Biochemist: How does a small protein grip a site where exposed backbone and greasy side chains lie among acidic loops? That is the problem posed by this ImmA/IrrE family metallo-endopeptidase from Scatolibacter rhodanostii.

The target sequence is: MVELNTIFADMEAEKVSLFPYEVGEEKSVTLEMNNQYAIFLDTFRVKTVTETKWILAHELGHCATGCTHKVSSSLDLVEKHEYKANRWAIERYIPFEKLSVAIQEGYAEKWQLAEYFDMPESFIEKALNYYFVTKQRKLA

The starting minibinder, our first template, is: QKNLSAKTKKKIALAIVKFWKHIDSDDDEYLDKLKEKLEKIPDEEAVKIYFRLFDDFKDVKIILSK

Here is the predicted structure of the unmutated complex.
């Protein structure tokens, strides 16, 4: 189970500030200025702790890998940065060892793994694709 | 980049000002005036300041979460 307090501790360790903020059409925005990072999170649009954990884990992945870009950045660079950020968040919060144990204990469906980790199914799907399709890992 | 509305770009410009004040107190008077200007002008005019913040006024980088 991924705890929100673990993500807050990781944000503190990465020197990332958090601001509650109504961003309009976006659920969050992450800014980099002078080698410092801030996550602006729309607490009116993001309604669950589970979704909050996913958004913060993902945004923190951008901060931890330094994968930010200018507003004019190319689509190819944006996609590269998303991959690196997602990789960081997956490896930190859904480590393969814990994922393997959960699957071997019978949590084999995406909804079961989402419940096991208390993270959205969409994040579980990203983790499964990363480990088993992209990295071609095998269960022991 | 994304097809952000002018209203959303104005909100992001205000977030940049808020973050700037957080990291650099020496600019408080300038940043207060910039915040007041952004709050008073039409959304379409705020879009110009939005783009300038990324390129001309402060070297700012951004990630938009879907």
């Amino acid at each position: 189970m991924v705890e929100l307090n673990t993500i807050f501790a990781d944000m503190e360790a990465e020197k990332v500030s958090l601001f509650p903020y109504e961003v309009g059409e976006e659920k969050s925005v992450t800014l980099e200025m002078n080698n410092q990072y801030a996550i602006f999170l729309d607490t009116f649009r993001v309604k669950t702790v589970t979704e909050t954990k996913w958004i913060l884990a993902h945004e923190l992945g951008h901060c931890a890998t330094g994968c930010t870009h200018k507003v004019s950045s190319s689509l190819d660079l944006v996609e590269k940065h998303e991959y690196k950020a997602n990789r960081w968040a997956i490896e930190r919060y859904i480590p393969f060892e814990k994922l393997s144990v959960a699957i071997q204990e019978g949590y084999a469906e995406k909804w079961q793994l989402a419940e096991y980790f208390d993270m959205p199914e969409s994040f579980i799907e990203k983790a499964l694709n990363y480990y088993f399709v992209t990295k071609q890992r095998k269960l022991a | 980049q994304k097809n952000l509305s002018a209203k959303t770009k104005k909100k992001i410009a205000l977030a940049i000002v808020k973050f700037w004040k957080h990291i650099d107190s020496d600019d408080d008077e300038y940043l207060d005036k910039l915040k007041e200007k952004l709050e008073k002008i039409p959304d379409e005019e705020a879009v110009k300041i939005y783009f300038r913040l990324f390129d001309d006024f402060k070297d700012v980088k951004i990630i938009l979460s879907k």

Structural biologist: The binder lays its first helix across the target's sheet and pairs a strand with the sheet's edge. Every structure here is computed, and effects on binding are judged from those models rather than measured.

Biochemist: What about p.Lys18Trp with p.His22Trp? In that helix, Lys18 lies against target Phe19 and Phe40, while His22 touches target Phe19 and hydrogen-bonds to Ser17.

Structural biologist: The pair is predicted to be harmless, and the template stays. Both tryptophans keep the aromatic contacts, but the Ser17 bond goes. The larger rings seem to offer no net benefit.

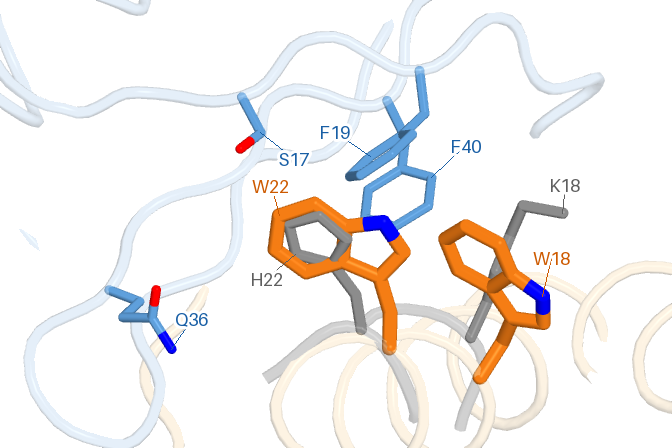
Mutations p.Lys18Trp and p.His22Trp near target Ser17, Phe19 and Phe40, with old side chains gray, new ones orange and target residues blue. In every panel, a dashed line is a polar contact in that particular model; the discussion ignores those that don't recur across predictions.

Biochemist: Take p.Ser5Ile, p.Tyr50Leu and p.Val60Met. Ser5 hydrogen-bonds to target Glu25, Tyr50 in the third helix touches target Val71, and Val60, just before the strand, meets target Met33.

Structural biologist: Predicted affinity decreases sharply. The model finds no reliable placement for the binder, so there are no contacts to tell us which mutation is responsible.

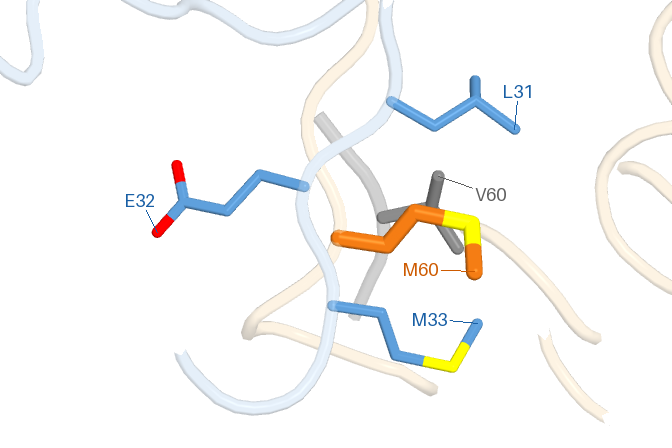
Mutation p.Val60Met beside target Leu31, Glu32 and Met33.

Biochemist: And p.Leu4Met with p.Ala15Met? Leu4 rests on target Glu26. Ala15, in the first helix, sits against target Tyr21 and Phe40.

Structural biologist: Predicted affinity hardly moves, so neither is kept. Met15 additionally reaches target Val23 and Val29, while Met4 only grazes Glu25. Binder Thr8 and Lys11 each lose a hydrogen bond, perhaps cancelling the extra packing.

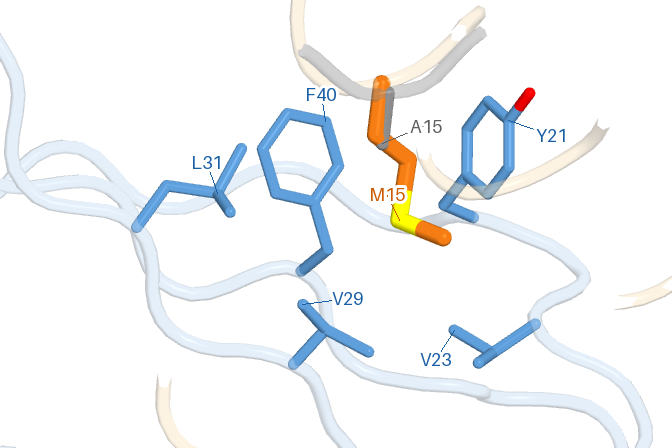
Mutation p.Ala15Met among target Tyr21, Val23, Val29 and Phe40.

Biochemist: Next, p.Gln1Thr, p.Lys11Phe and p.Ile23Leu. Gln1 contacts target Val71 and Ser73. Lys11 forms a salt bridge with target Glu22 and a backbone hydrogen bond to Tyr21. Ile23 touches target Met33, Asn34 and Gln36.

Structural biologist: This variant is predicted to be harmful. Thr1 still bonds to Ser73, and Leu23 loses Asn34. Phe11 lies along the target's loop from Glu22 to Gly24 without either polar link, which may suit that acidic loop poorly.

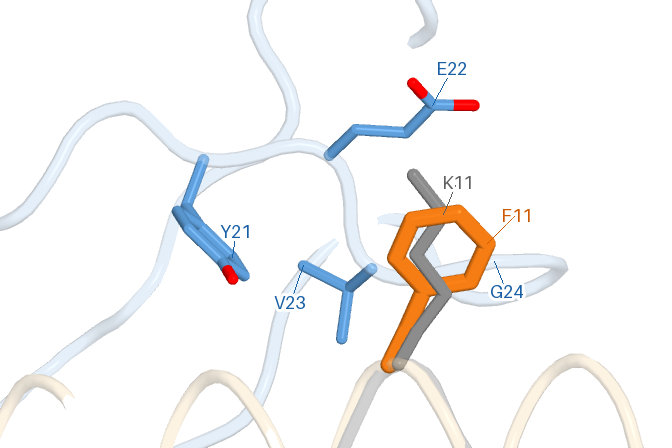
Mutation p.Lys11Phe along the target loop from Tyr21 to Gly24.

Biochemist: How do p.Ser5Lys, p.Ala15Ile and p.Ser65Tyr fare? Ser5 bonds to target Glu25, Ala15 faces target Tyr21 and Phe40, and Ser65, in the strand, hydrogen-bonds to target Glu59.

Structural biologist: Predicted affinity decreases. Tyr65 gains contacts with target Lys27, Ser28, Trp54 and Ile55, and Ile15 adds Leu31. However, the serines' side-chain bonds to the two glutamates vanish, and those may be worth more than the added bulk.

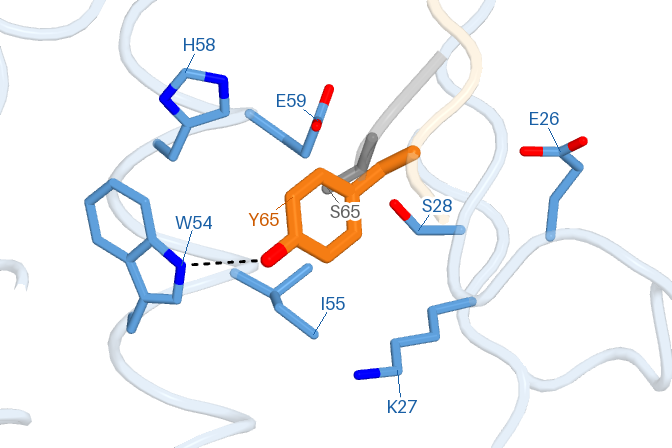
Mutation p.Ser65Tyr near target Lys27, Trp54, Ile55 and Glu59.

Biochemist: Consider p.Ile23Phe and p.Ile62Leu. Ile23 covers target Met33, Asn34 and Gln36. In the strand, Ile62 packs against target Val29, Leu31 and Val71 and pairs its backbone with His69.

Structural biologist: Together they are predicted to be harmful. Phe23 keeps the same neighbours, but Leu62 only skims its hydrophobic partners and loses the His69 bond. I suspect position 62, since isoleucine's beta-branched shape generally suits a strand better.

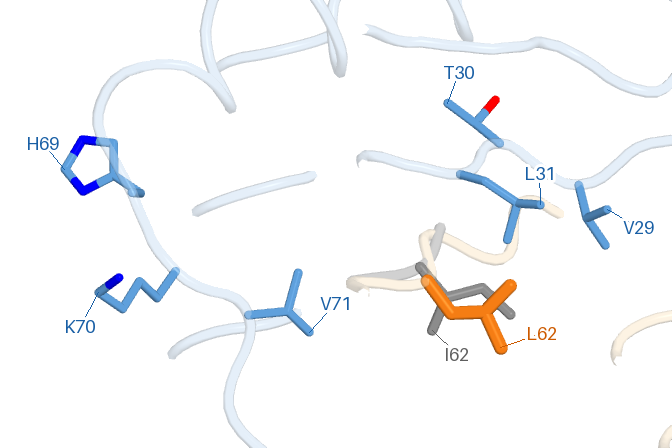
Mutation p.Ile62Leu among target Val29, Leu31, His69 and Val71.

Biochemist: What of p.Ala15Leu with p.Lys61Ala? Ala15 meets target Tyr21 and Phe40. Strand residue Lys61 pairs its backbone with target Glu32 and lies against Glu32, Thr68 and His69.

Structural biologist: There is a large decrease in predicted affinity. Ala61 keeps the pairing but loses the packing against Glu32, and a positive charge beside that acid is gone. Leu15 adds target Val23, while binder Lys11 and His22 lose hydrogen bonds. Either mutation could be responsible.

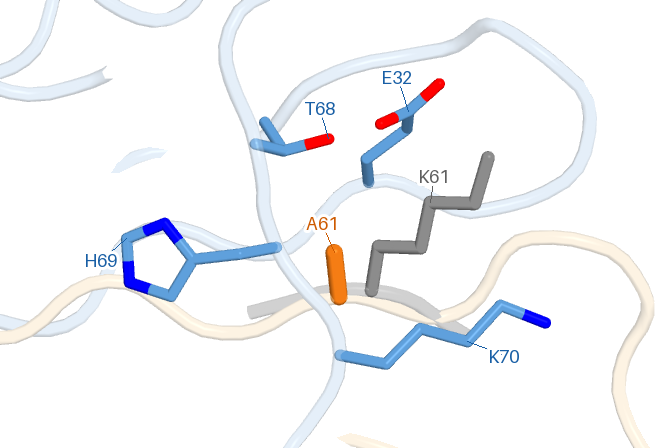
Mutation p.Lys61Ala beside target Glu32, Thr68 and His69.

Biochemist: Then p.His22Asn and p.Ile23Thr, where the helix meets target Ser17 and Phe19 through His22, and Met33, Asn34 and Gln36 through Ile23?

Structural biologist: Predicted affinity decreases, so the starting design remains the template. Asn22 loses Ser17, and Thr23 retains only Gln36. Trp22 gave up the same bond without evident cost, so the lost hydrophobic cover on target Met33 is the likelier explanation.

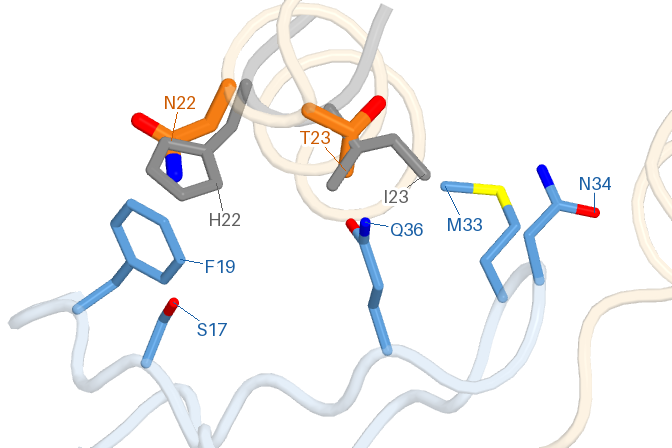
Mutations p.His22Asn and p.Ile23Thr near target Ser17, Phe19, Met33 and Gln36.

Biochemist: Now p.Lys11Arg and p.Lys66Arg. Lys11 touches target Tyr21, Glu22 and Val23, while Lys66, at the binder's tail, has no consistent partner.

Structural biologist: Predicted affinity increases, and both enter the template. Arg11 keeps the Tyr21 bond, packs against Tyr21 and Val23, and swaps the salt bridge for a hydrogen bond to Glu22's backbone. Arg66 merely brushes target Trp54. Arginine's reach and hydrogen-bonding capacity at 11 plausibly help, though the mutations are not separated.

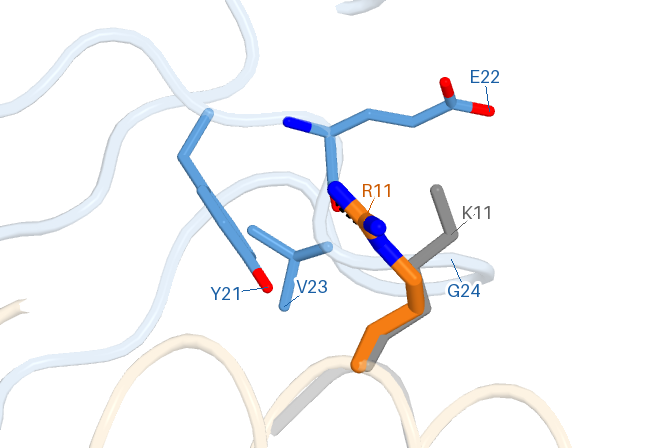
Mutation p.Lys11Arg beside target Tyr21, Glu22 and Val23.

Biochemist: From there, p.Ser5Gly and p.Arg11Ile? Ser5 bonds to target Glu25, and Arg11 holds the Tyr21 to Val23 stretch.

Structural biologist: That combination is predicted to be harmful. Ile11 preserves the Tyr21 and Val23 contacts but loses the bond to Glu22's backbone, and Gly5 scarcely reaches Glu25. As with Phe11, hydrophobic contact alone seems insufficient, although glycine may also loosen the start of the helix.

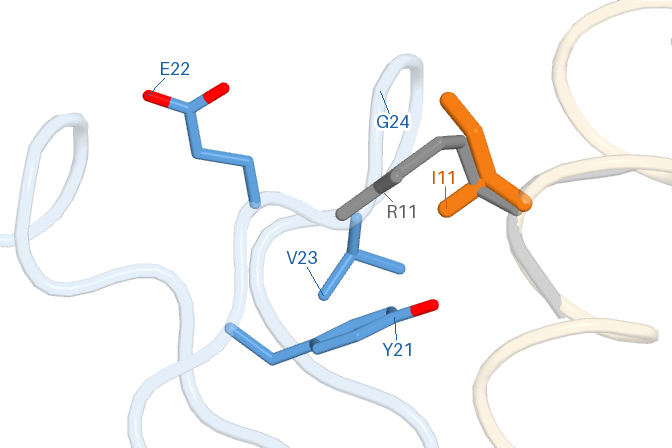
Mutation p.Arg11Ile beside target Tyr21, Glu22 and Val23.

Biochemist: What happens with p.Ala15Trp, p.Phe19Trp and p.Lys61Glu? Ala15 faces target Tyr21 and Phe40, and Lys61 lies by target Glu32. The binder's Phe19 nestles among target Leu31, Met33, Gln36, Tyr37, Ala38 and Phe40.

Structural biologist: Predicted affinity decreases steeply, and no trustworthy arrangement of the complex emerges. Two tryptophans a helical turn apart might crowd the sheet, and Glu61 might repel target Glu32, but both ideas are conjecture.

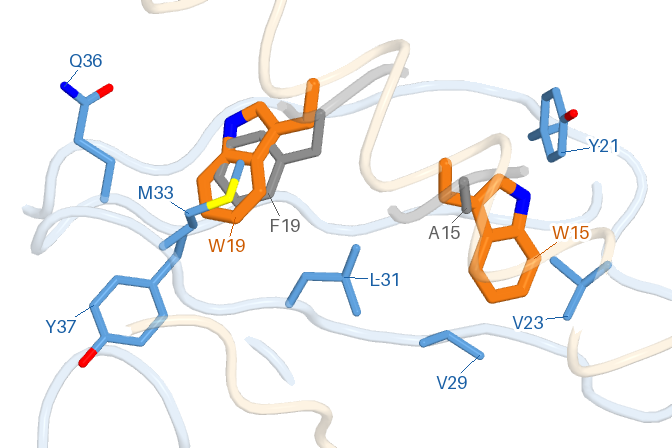
Mutations p.Ala15Trp and p.Phe19Trp near target Tyr21, Leu31, Met33 and Tyr37.

Biochemist: And p.Tyr50Phe with p.Ile63Val? Tyr50 touches target Val71. Ile63 pairs its backbone with target Thr30 and packs against Thr30, His62, Thr68 and His69.

Structural biologist: They are predicted to be harmless, but are not adopted. Phe50 still meets Val71, so the hydroxyl looks dispensable. Val63 keeps the pairing, His62 and Thr68, which apparently suffices.

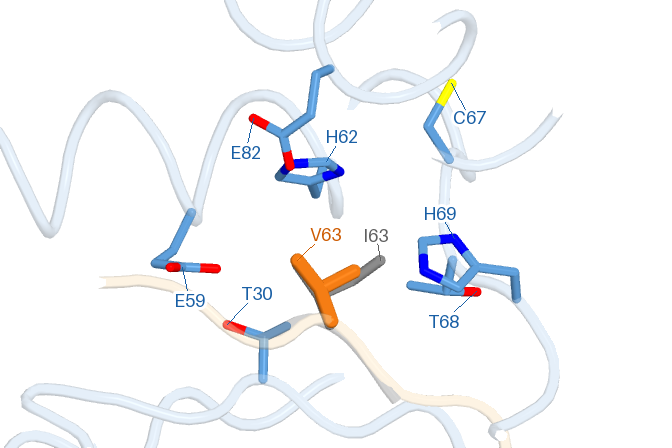
Mutation p.Ile63Val near target Thr30, His62, Thr68 and His69.

Biochemist: Suppose p.Ile63Val, at that same Thr30 pairing, comes instead with p.Val60Leu, where valine touches target Met33.

Structural biologist: This is predicted to be helpful, and the template takes both. Val63 behaves as before. Leu60 stays against Met33 and adds a backbone hydrogen bond to target Lys70, while binder Ser5 and Thr8 gain bonds to target Glu25. Since Val63 brought no gain alongside Phe50, Leu60 is the likelier contributor.

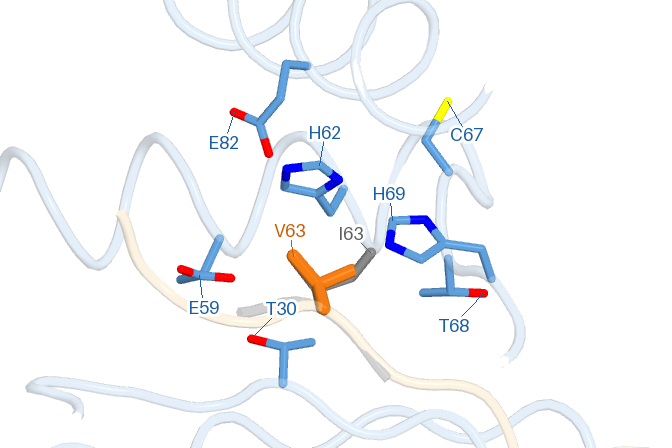
Mutation p.Ile63Val with target Thr30, Glu59, His62 and Thr68.

Biochemist: How about p.Gln1Leu and p.Val63Lys? Gln1 now only grazes target Val71, Leu75 and Val78. Val63 rests against target His62 and Thr68.

Structural biologist: Predicted affinity decreases greatly. Yet Leu1 packs against Val71, and Lys63 forms salt bridges with target Glu59 and Glu82. Lys63 does lose Thr68, and two binder contacts elsewhere go, from Lys2 and Tyr50. Perhaps stripping water from the lysine costs more than its bridges repay, but the contacts alone do not explain so large a fall.

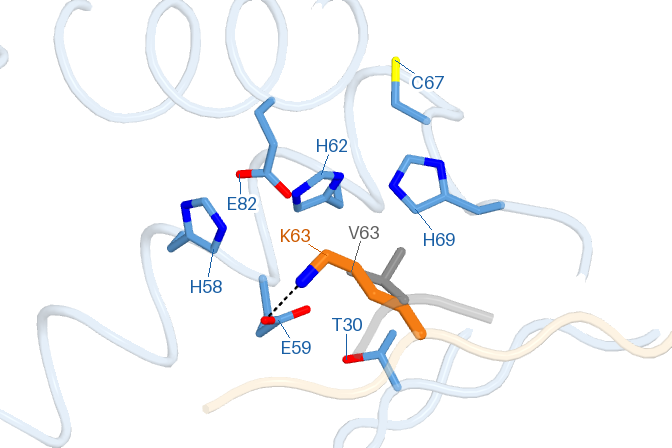
Mutation p.Val63Lys near target Glu59, His62 and Glu82.

Biochemist: Take p.Phe19Leu and p.Arg66Asn. The binder's Phe19 spreads across the sheet from target Leu31 to Phe40, and Arg66 brushes target Trp54.

Structural biologist: Predicted affinity is essentially unchanged, as is the template. Leu19 keeps only target Leu31, Met33 and Ala38, and Asn66 grazes Glu26. That hydrophobic centre may be what matters most, with binder Phe57 perhaps compensating by reaching Met33.

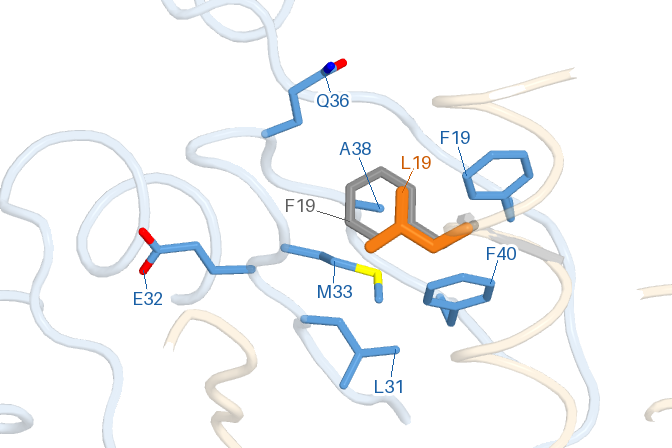
Mutation p.Phe19Leu among target Leu31, Met33, Ala38 and Phe40.

Biochemist: What about p.Trp20Leu, p.Lys58Pro and p.Leu64Val? Helix residue Trp20 touches target Met33, loop residue Lys58 lightly meets target Lys70, and strand residue Leu64 lies against target Val29.

Structural biologist: Predicted affinity increases, and all three are carried forward. Leu20 keeps Met33, Pro58 stays peripheral, and Val64 shifts to target Glu26. Binder Phe57 and Asp59 now pack against Met33, and Ile62 regains target Val71, although several polar links to Glu25 and Glu26 go. Proline may stiffen the loop and valine may favor the strand, but no single mutation can take the credit.

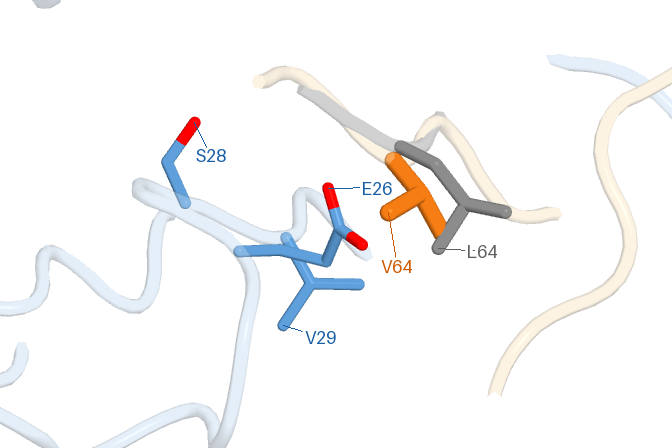
Mutation p.Leu64Val near target Glu26, Ser28 and Val29.

Biochemist: And p.Thr8Ser with p.Tyr50Trp? Thr8, early in the first helix, bonds to the backbone of target Glu25, and Tyr50 touches target Val71.

Structural biologist: The variant is predicted to be harmless, and the template stands. Ser8 keeps that bond and adds one to target Glu26, while Trp50 still meets Val71. Binder Lys7 comes near target Arg45, and those like charges might offset any gain.

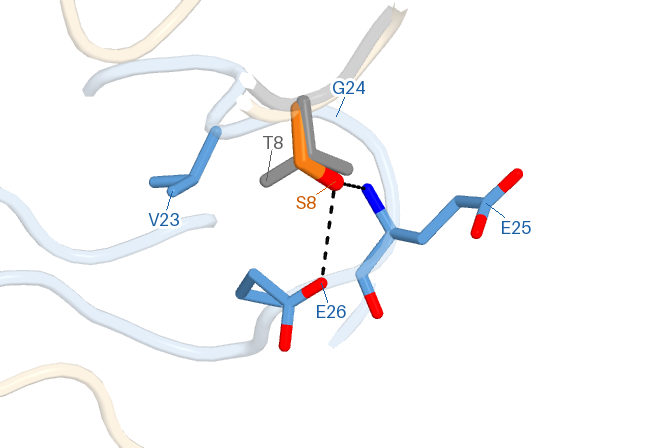
Mutation p.Thr8Ser beside target Gly24, Glu25 and Glu26.

Biochemist: What do p.Gln1Ser and p.Leu14Ile do? Gln1 now bonds to the backbone of target Val71, and Leu14, in the first helix, just reaches target Tyr21.

Structural biologist: Predicted affinity holds steady, and neither is retained. Ser1 has no lasting contact, while Ile14 packs against Tyr21. Either the effects cancel or both positions matter little.

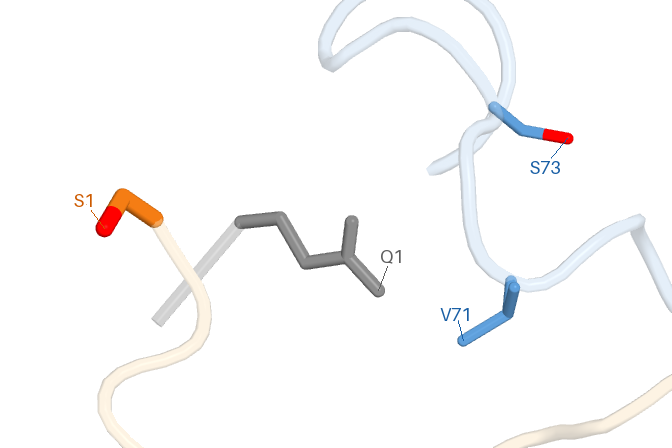
Mutation p.Gln1Ser near target Val71 and Ser73.

Biochemist: Which design comes out best overall?

Structural biologist: The template carrying p.Lys11Arg, p.Trp20Leu, p.Lys58Pro, p.Val60Leu, p.Ile63Val, p.Leu64Val and p.Lys66Arg. Its predicted affinity is far above that of the start, and its interface is modelled with confidence.

Its sequence is: QKNLSAKTKKRIALAIVKFLKHIDSDDDEYLDKLKEKLEKIPDEEAVKIYFRLFDDFPDLKIVVSR

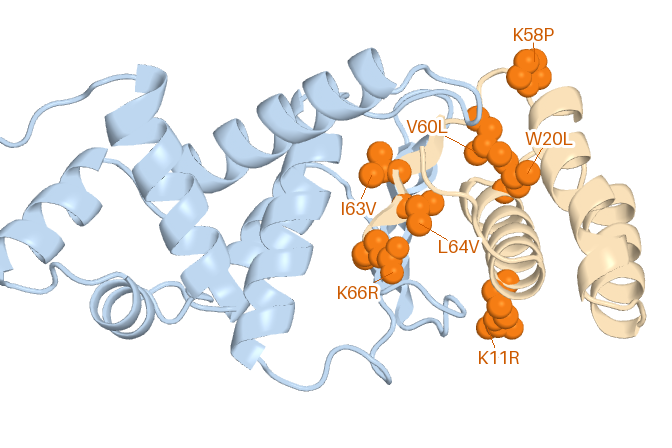
The final complex, with the target pale blue, the binder pale orange and side chains that differ from the start as orange spheres.

Biochemist: So what does this target want from a binder?

Structural biologist: The predictions favor a strand at binder positions 61 to 65 that pairs with the target's backbone. It has lysine at 61 beside target Glu32, beta-branched hydrophobic residues at 62 to 64, and serine at 65 for target Glu59.

On the helix, they favor alanine at 15, where methionine is tolerated, and phenylalanine or leucine at 19. Binder Leu20, Ile23 and Leu60 gather around target Met33, and an aromatic residue at 50 meets target Val71. The target's acidic loop appears to prefer hydroxyls at binder positions 5 and 8 and arginine at 11.

They disfavor variants with a hydrophobic residue at 11, leucine at 62 or lysine at 63, and those that replace Ser5, Ile23 or Lys61, though each of these mutations comes with others. Extra bulk and new salt bridges do not reliably raise predicted affinity.